Redesigning a minibinder against methyltransferase type 11

The target was methyltransferase type 11: MAGFEYKKSSKYTDYDTIYAQCSGPGGLQLAEFMAEKMGVAPGKKLLDVGCNRGWQTCFLAKEYGIFAVGIDPWDDREEGDPMVEHLRRNSVLWGVEDSVLGIKAGVPDTGFASKSFDYVYSTTALEMVRVSQGIEGYMEALKEIYRVLKPGGVFGVGEPMHLGVPVPEDLEPYVSQDEYSWKVCFRSLDETTELIEEAGFRITESAYVPDAWDWWTAFARHDPFCKEDPAGDPKTLEVDGGRWTSFGYVIGMKGE

The starting minibinder was: RRRRDSSSSSMSRRVREYVDNYERRRDRDRDRDDRLRRRRRRRRDSSGDEDLEEELASLRKQIELLKKNGLLIRDVNMDDDEELRLFLARMDLR

Predicted structure:
């Protein structure tokens, strides 16, 4: 199958650094995939919800010529700095400190006026809102995203998702251990799409990422925690083999 | 520390950290006590003139970027740098 062509992210090949900076599968390939699906264009304003250390945020600003605002409400647990302070430092390393702004904020209260952004981008972040705050909190987050988008603006979300099939029997012990396990955290594409549509978005694309398993394979190889604990996620992924665990995305538009 | 040892999953660890952070913020919001005052007292005794100037410079840069890019903050007069500074400097105030 002819895959997505990574014209921009292919320039960045230090995968150990990418996976250390961009927690979760996909790294900068995920950012490019989403940006192309969202139609990100130069001179526009993008909000990155759950920006973490901002590696993707800086990549988007540099490669797509946008002004990017990254928001994340938390501190780095190991170093104590706000996550957006890492974003600020990384913006200097990327040479984009005039094109990137980090604010310690989150959904459902970003602080921005309505109709502020052309794009809202969120990867590997909103599922944690759902786990911590339930469906009600998730819907409040989606409504805030809708509010801050301009008319005709585009929302893109990408996150781990299961294929909408039952957990294979031999995988069950690896993904059903507690309230933080993958069976609790991952939802199907259809479930996720329905909630985004309920929030008012017109869905323009909703699919599992074709390269999802390649991204999980790279995650297992390069993620610092995976390298430290091969019996953790790498083993779970080995048992799964792509039968249940995937990665999905949804692109939605705010009406004119 | 209970989650530092042999987490079963890097993704599960991230979710645990997120939930822990959310619960701590929720508990702090309910608990009107002296813990925040003790943390501020520690800061007050430092010789942090350079840290303060760096913080002020960072805030000025952030305000510049907001204004240059036409980004408005809800319920804030964008011509009032003090209101903007308070918005940008807030921690757990929302």
């Amino acid at each position: 199958m002819a895959g997505f062509e990574y014209k921009k992210s292919s320039k960045y090949t230090d995968y150990d650094t990418i996976y250390a900076q961009c927690s979760g599968p996909g790294g900068l390939q995920l950012a490019e995939f989403m940006a192309e699906k969202m139609g990100v264009a130069p001179g526009k304003k993008l909000l990155d919800v759950g920006c973490n250390r901002g590696w993707q945020t800086c990549f988007l600003a540099k490669e797509y010529g946008i002004f990017a605002v990254g928001i994340d409400p938390w501190d780095d647990r190991e170093e104590g700095d706000p996550m957006v302070e890492h974003l600020r430092r990384n913006s200097v390393l990327w040479g984009v400190e005039d094109s990137v702004l980090g604010i310690k904020a989150g959904v459902p209260d970003t602080g921005f006026a309505s109709k502020s952004f052309d794009y809202v981008y969120s990867t590997t972040a909103l599922e944690m809102v759902r786990v911590s705050q339930g469906i009600e909190g998730y819907m409040e987050a989606l409504k805030e995203i809708y509010r801050v988008l301009k008319p005709g603006g585009v929302f893109g979300v990408g996150e781990p998702m299961h294929l909408g099939v039952p957990v294979p029997e031999d995988l069950e012990p690896y993904v059903s251990q507690d309230e933080y396990s993958w069976k609790v955290c991952f939802r199907s594409l259809d479930e996720t799409t329905e909630l985004i549509e309920e929030a008012g978005f017109r869905i323009t694309e909703s699919a599992y990422v074709p390269d999802a398993w390649d991204w999980w394979t790279a995650f297992a190889r390069h993620d610092p925690f995976c390298k430290e604990d091969p019996a953790g996620d790498p083993k779970t992924l080995e048992v799964d083999g792509g039968r249940w665990t995937s990665f999905g995305y949804v692109i939605g538009m705010k009406g004119e | 520390r209970r989650r530092r040892d042999s987490s079963s999953s890097s993704m599960s660890r991230r979710v645990r950290e997120y939930v822990d952070n959310y619960e701590r913020r929720r508990d702090r919001d309910r608990d009107r006590d002296d813990r925040l005052r003790r943390r501020r007292r520690r800061r007050r005794d430092s010789s942090g003139d350079e840290d303060l100037e760096e913080e002020l410079a960072s805030l000025r840069k952030q305000i510049e970027l907001l204004k240059k890019n036409g980004l408005l903050i809800r319920d804030v007069n964008m011509d009032d740098d003090e209101e903007l500074r308070l918005f940008l400097a807030r921690m757990d105030l929302r």

Every structure and binding outcome here is a prediction from a modelled interface, with nothing measured.

The first step, Arg16→Met/Tyr18→His/Asn69→Val in the binder, was expected to reduce affinity sharply. Arg16 had rested against the target's Tyr180, and Tyr18 against its Trp74, Met128, Val129 and Ser132. Asn69 had touched target Phe67 and made a backbone hydrogen bond to Lys45. The variant could not be placed reliably on the target, so no single substitution could be blamed. The starting design remained the template, the best design so far and the base for the next step.

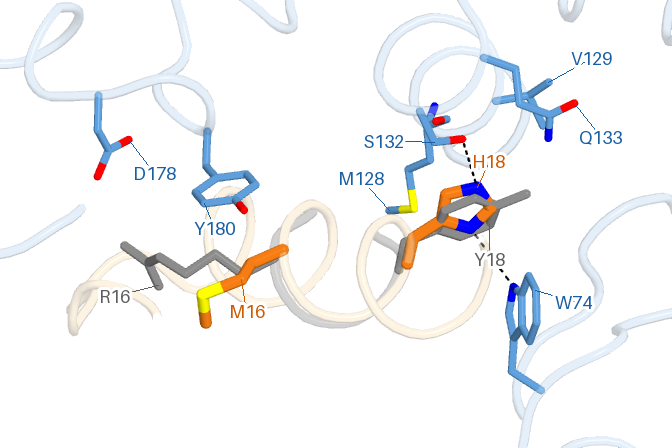
Tyr18→His and Arg16→Met, with old side chains in gray, new ones in orange and target residues, including Trp74, Met128 and Tyr180, in blue. Only one of the repeated predictions is pictured each time, with dashes for its possible hydrogen bonds; some don't hold up in repeat predictions, and the text doesn't count them.

Met11→Gln/Val15→Ile/Tyr22→Lys, all in the binder's first helix, was predicted to be harmless. Gln11 kept contact with target Trp182 but left Trp216 and Phe219, while Ile15 lost target Val131 and Lys22 lost target Ser132. A new salt bridge between binder Arg16 and target Asp178 may have offset the thinner packing. With no gain, the template stayed.

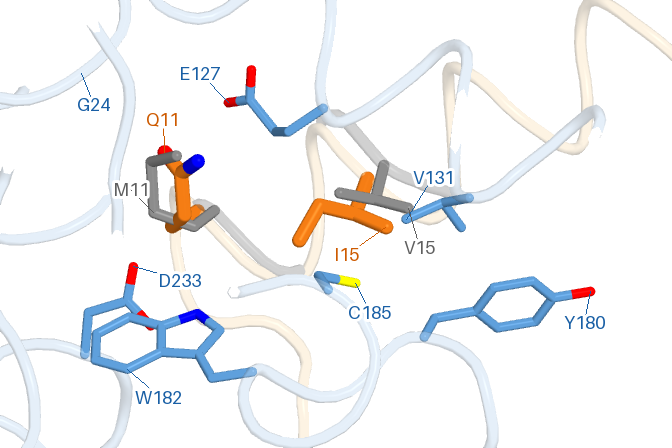
Met11→Gln and Val15→Ile beside target Val131, Tyr180, Trp182 and Cys185.

Met11→Phe/Asn21→Gln/Arg94→Ser came out level in the prediction and was not kept. Phe11 traded the target's Trp216 and Phe219 for Pro160, Cys185 and Phe186, one hydrophobic surface for another. Gln21 added a hydrogen bond to the backbone of target Asp75, and Ser94 bonded to target Lys104, yet together the changes brought no net benefit.

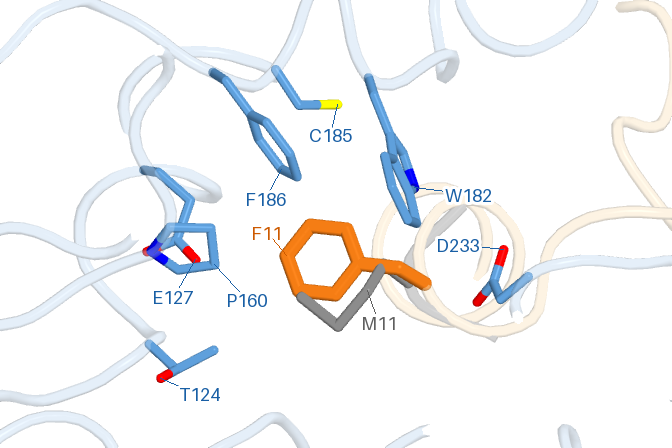
Met11→Phe among target Pro160, Trp182, Cys185 and Phe186.

Arg14→Gln left the expected affinity about the same. The arginine had lain against target Ser23 and Met128, which the shorter glutamine only grazed. Either that packing mattered little or the salt bridge from binder Arg16 to target Asp178, which appeared again, made up for it. The template kept Arg14.

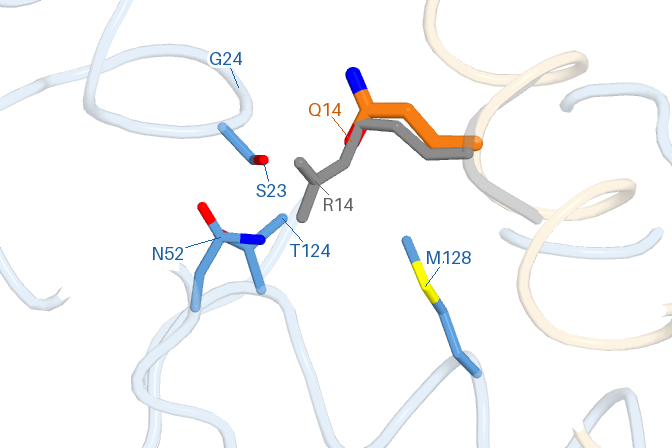
Arg14→Gln near target Ser23, Gly24 and Met128.

The next step, Met11→Ser, was predicted to be harmless, though it was not adopted. Serine gave up the target's Trp216 and Phe219 while retaining contact with Trp182 and the backbone hydrogen bond to Asp233. Methionine is a natural partner for aromatic rings, but with glutamine, phenylalanine and serine all tolerated, this position seemed to ask little of its side chain.

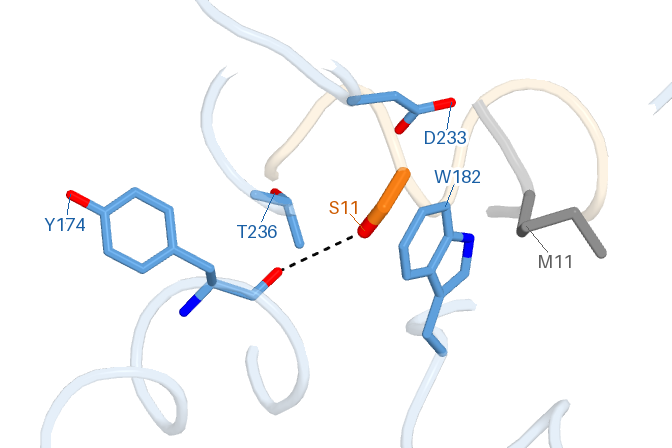
Met11→Ser near target Trp182 and Asp233, with the old binder overlaid on the new pose.

Tyr18→Ile/Phe87→Leu/Arg94→His came out behind in the prediction and was dropped. Ile18 reached target Met128 but no longer Trp74, Val129 or Ser132. Leu87 lost the phenylalanine's contact with target Gly111, and His94 found no lasting partner. Binder Ser12 also let go of target Tyr180, and Val15 of target Val131. The accumulated loss of packing was a plausible cause, though the substitutions could not be separated.

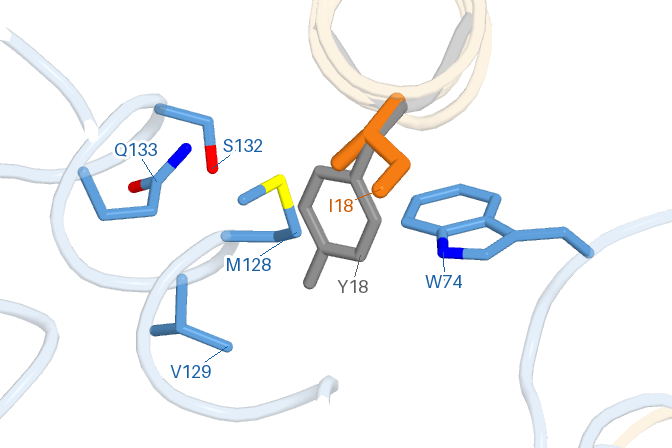
Tyr18→Ile facing target Trp74, Met128, Val129 and Ser132.

Arg13→Asn made no real difference to predicted affinity. Arg13, on the first helix, had leaned on target Phe225, whereas asparagine made no stable contact. That interaction appeared dispensable, at least with binder Arg16 again pairing with target Asp178. The template was unchanged.

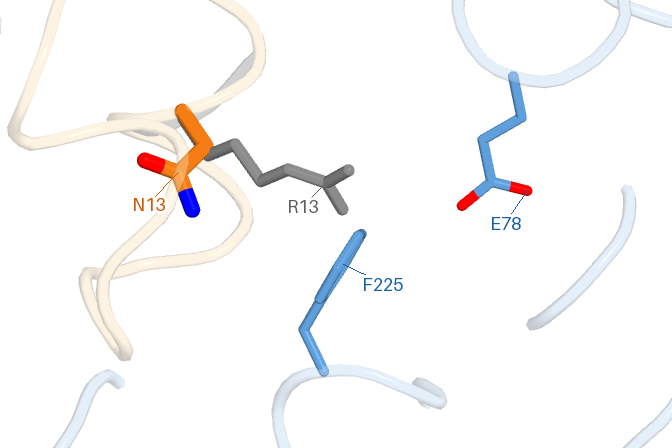
Arg13→Asn with target Glu78 and Phe225.

With Ser12→Leu/Arg25→Ala/Gln62→Gly, the prediction was a tie, and the template stood. Leu12 lay against target Tyr180 and Ser181 but lacked the hydroxyl that had bonded to the Tyr180 backbone. Ala25 still touched target Trp74 while losing a hydrogen bond to the Pro73 backbone, and Gly62, in the third helix, scarcely reached target Leu101. New salt bridges, including one from binder Asp92 to target Lys104, may have compensated.

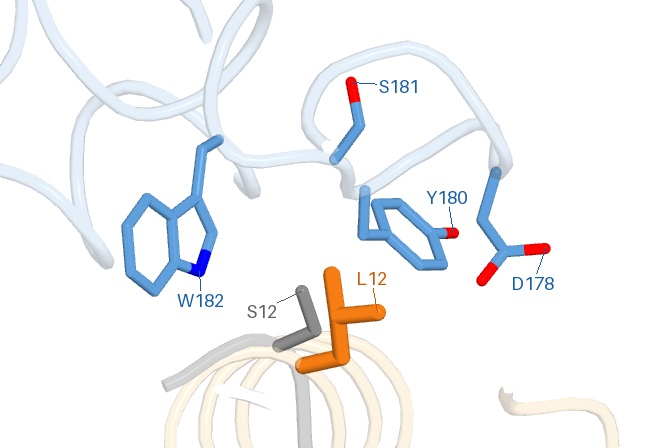
Ser12→Leu beside target Tyr180 and Ser181.

Asp75→Gly/Met91→Gln/Asp92→Glu was expected to enhance affinity. In the binder's fourth helix, Met91 had only brushed target Lys104, and Asp92 had had no steady partner. Gln91 now lay against Lys104 and hydrogen-bonded to its backbone, while Glu92 made a backbone hydrogen bond to the same residue. Binder position 75, in a loop, had no lasting target contact before or after. The polar contacts around Lys104 offered a likely explanation, although no substitution was tested alone. All three entered the template.

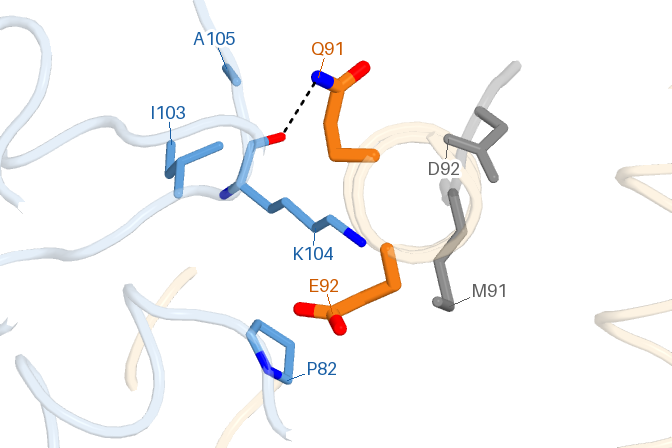
Met91→Gln and Asp92→Glu near target Ile103, Lys104 and Ala105.

On this new template, Tyr18→Ser was predicted to be harmless but was not carried forward. Serine stayed in touch with target Met128 and lost Trp74 and Ser132, while binder Arg94 gained a salt bridge to target Asp109. Since the ring could go without a clear cost here, the earlier setbacks involving position 18 may have come from the accompanying substitutions, or from histidine and isoleucine in particular.

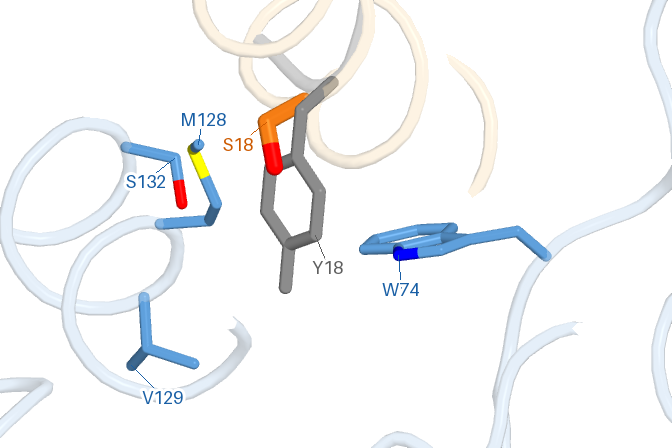
Tyr18→Ser with target Trp74, Met128, Val129 and Ser132.

Asn21→Gln, this time alone, came out ahead in the prediction and joined the template. Like asparagine, glutamine rested on target Trp74, but its extra methylene apparently let the amide reach the backbone of target Asp75 and form a hydrogen bond. Binder Ser10 also regained a hydrogen bond to target Asp223. Gln21 had made the same contacts in the third step without a net gain, so its benefit may have been masked there or may have depended on the newer template.

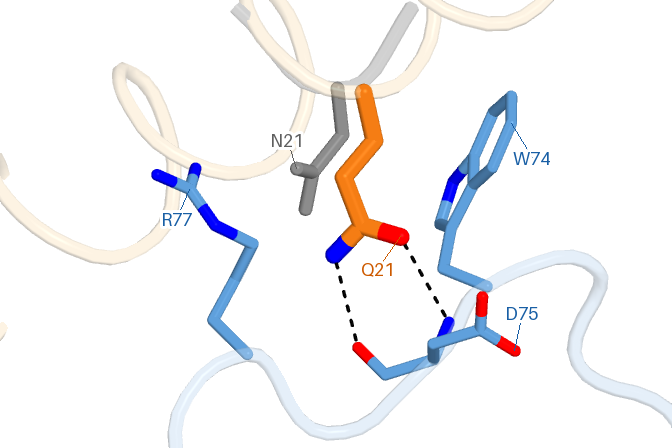
Asn21→Gln beside target Trp74, Asp75 and Arg77.

Arg4→Met was neutral in the prediction and was set aside. From the binder's N-terminal loop, arginine had skimmed target Ala231 and Gly232, and methionine merely skimmed Gln177 instead. Neither seemed engaged enough to matter.

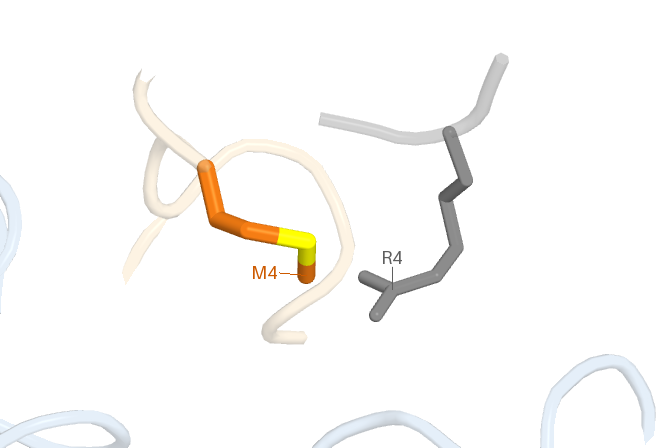
Arg4→Met, with the old binder overlaid on the new pose and no target residue close enough to draw.

Arg4→Asp/Leu72→Asp/Ile73→Leu was predicted to be harmful, so the template held. Asp4 had no stable target contact. In the loop after the third helix, Asp72 preserved the main-chain hydrogen bond with target Ala113, and Leu73 kept target Phe112 but lost Gly111. An added charge or the loss of isoleucine's branched shape might have suited this loop poorly, but such small contact changes did not settle the cause.

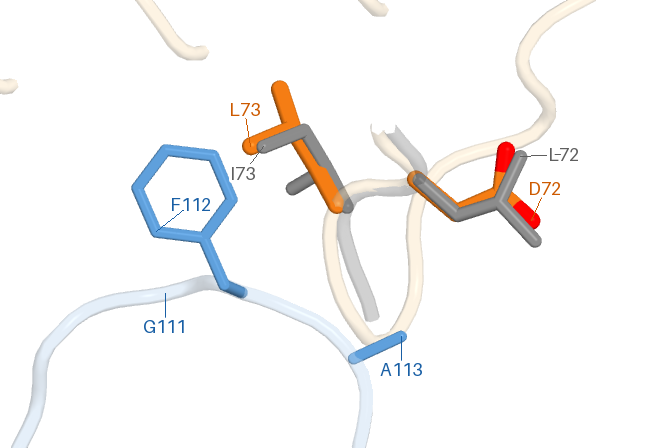
Leu72→Asp and Ile73→Leu along target Gly111, Phe112 and Ala113.

Leu71→Phe, in the same loop, was expected to leave affinity much as it was. The ring retained leucine's contacts with target Lys45, Phe67, Phe112 and Phe117 and also reached Val69. This largely hydrophobic patch seemed to accept extra bulk without rewarding it, and Leu71 stayed.

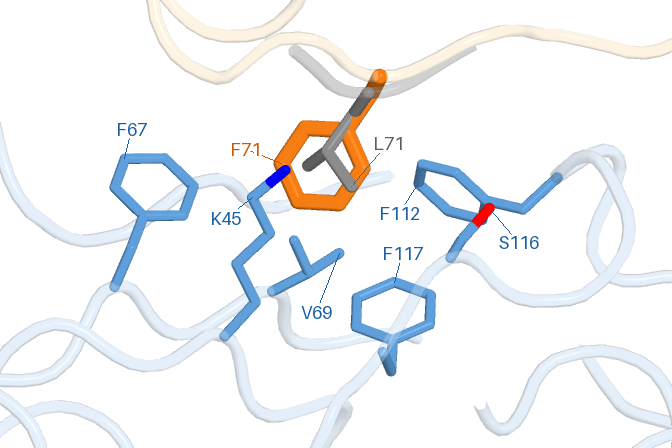
Leu71→Phe among target Phe67, Val69, Phe112 and Phe117.

The best design overall carried Asn21→Gln/Asp75→Gly/Met91→Gln/Asp92→Glu and came out far ahead of the start in the prediction. In its confidently modelled interface, Gln21 and Gln91 bonded to the target's backbone, while Glu92 now formed a salt bridge with target Arg88.

Its sequence was: RRRRDSSSSSMSRRVREYVDQYERRRDRDRDRDDRLRRRRRRRRDSSGDEDLEEELASLRKQIELLKKNGLLIRGVNMDDDEELRLFLARQELR

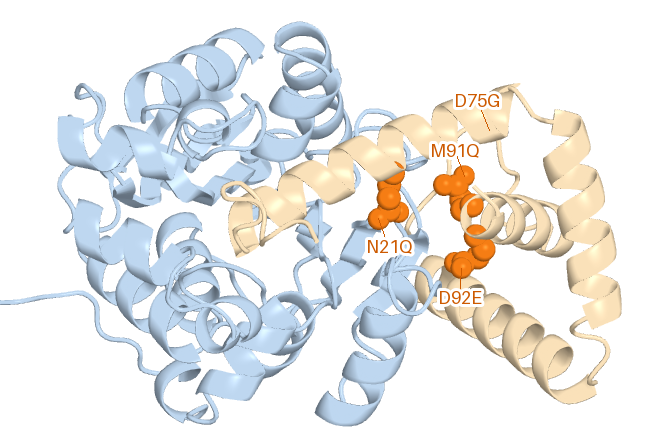
The whole final complex, with the target in pale blue, the binder in pale orange and side chains that differ from the start as orange spheres.

The predictions favored a binder that covered two regions of this target. Along the first helix, Val15, Tyr18, Val19 and Tyr22 supplied nonpolar and aromatic surface to the area around target Trp74, Met128 and Tyr180, with Arg16 pairing with target Asp178 and the acidic Glu17 and Asp20 with target Arg77. In the other region, the hydrophobic Leu65, Leu66, Leu71 and Ile73 covered target Phe67, Leu101 and Phe112, while the main chain at binder positions 72 and 74 bonded to target Ala113 and Gly111. Several of these positions were never varied, so their roles rested on the modelled contacts alone.

Beyond that base, the predictions favored polar side chains long enough to reach the target's backbone: glutamine at binder position 21, and glutamine at 91 in company with Glu92 and Gly75. Positions 11, 13 and 14 tolerated smaller polar residues, and extra bulk at 11 or 71 earned nothing. The changes to avoid were combinations that disturbed both regions at once, as when position 18 changed alongside 16 and 69 or 87 and 94, and the one that put aspartate at 4 and 72 with leucine at 73.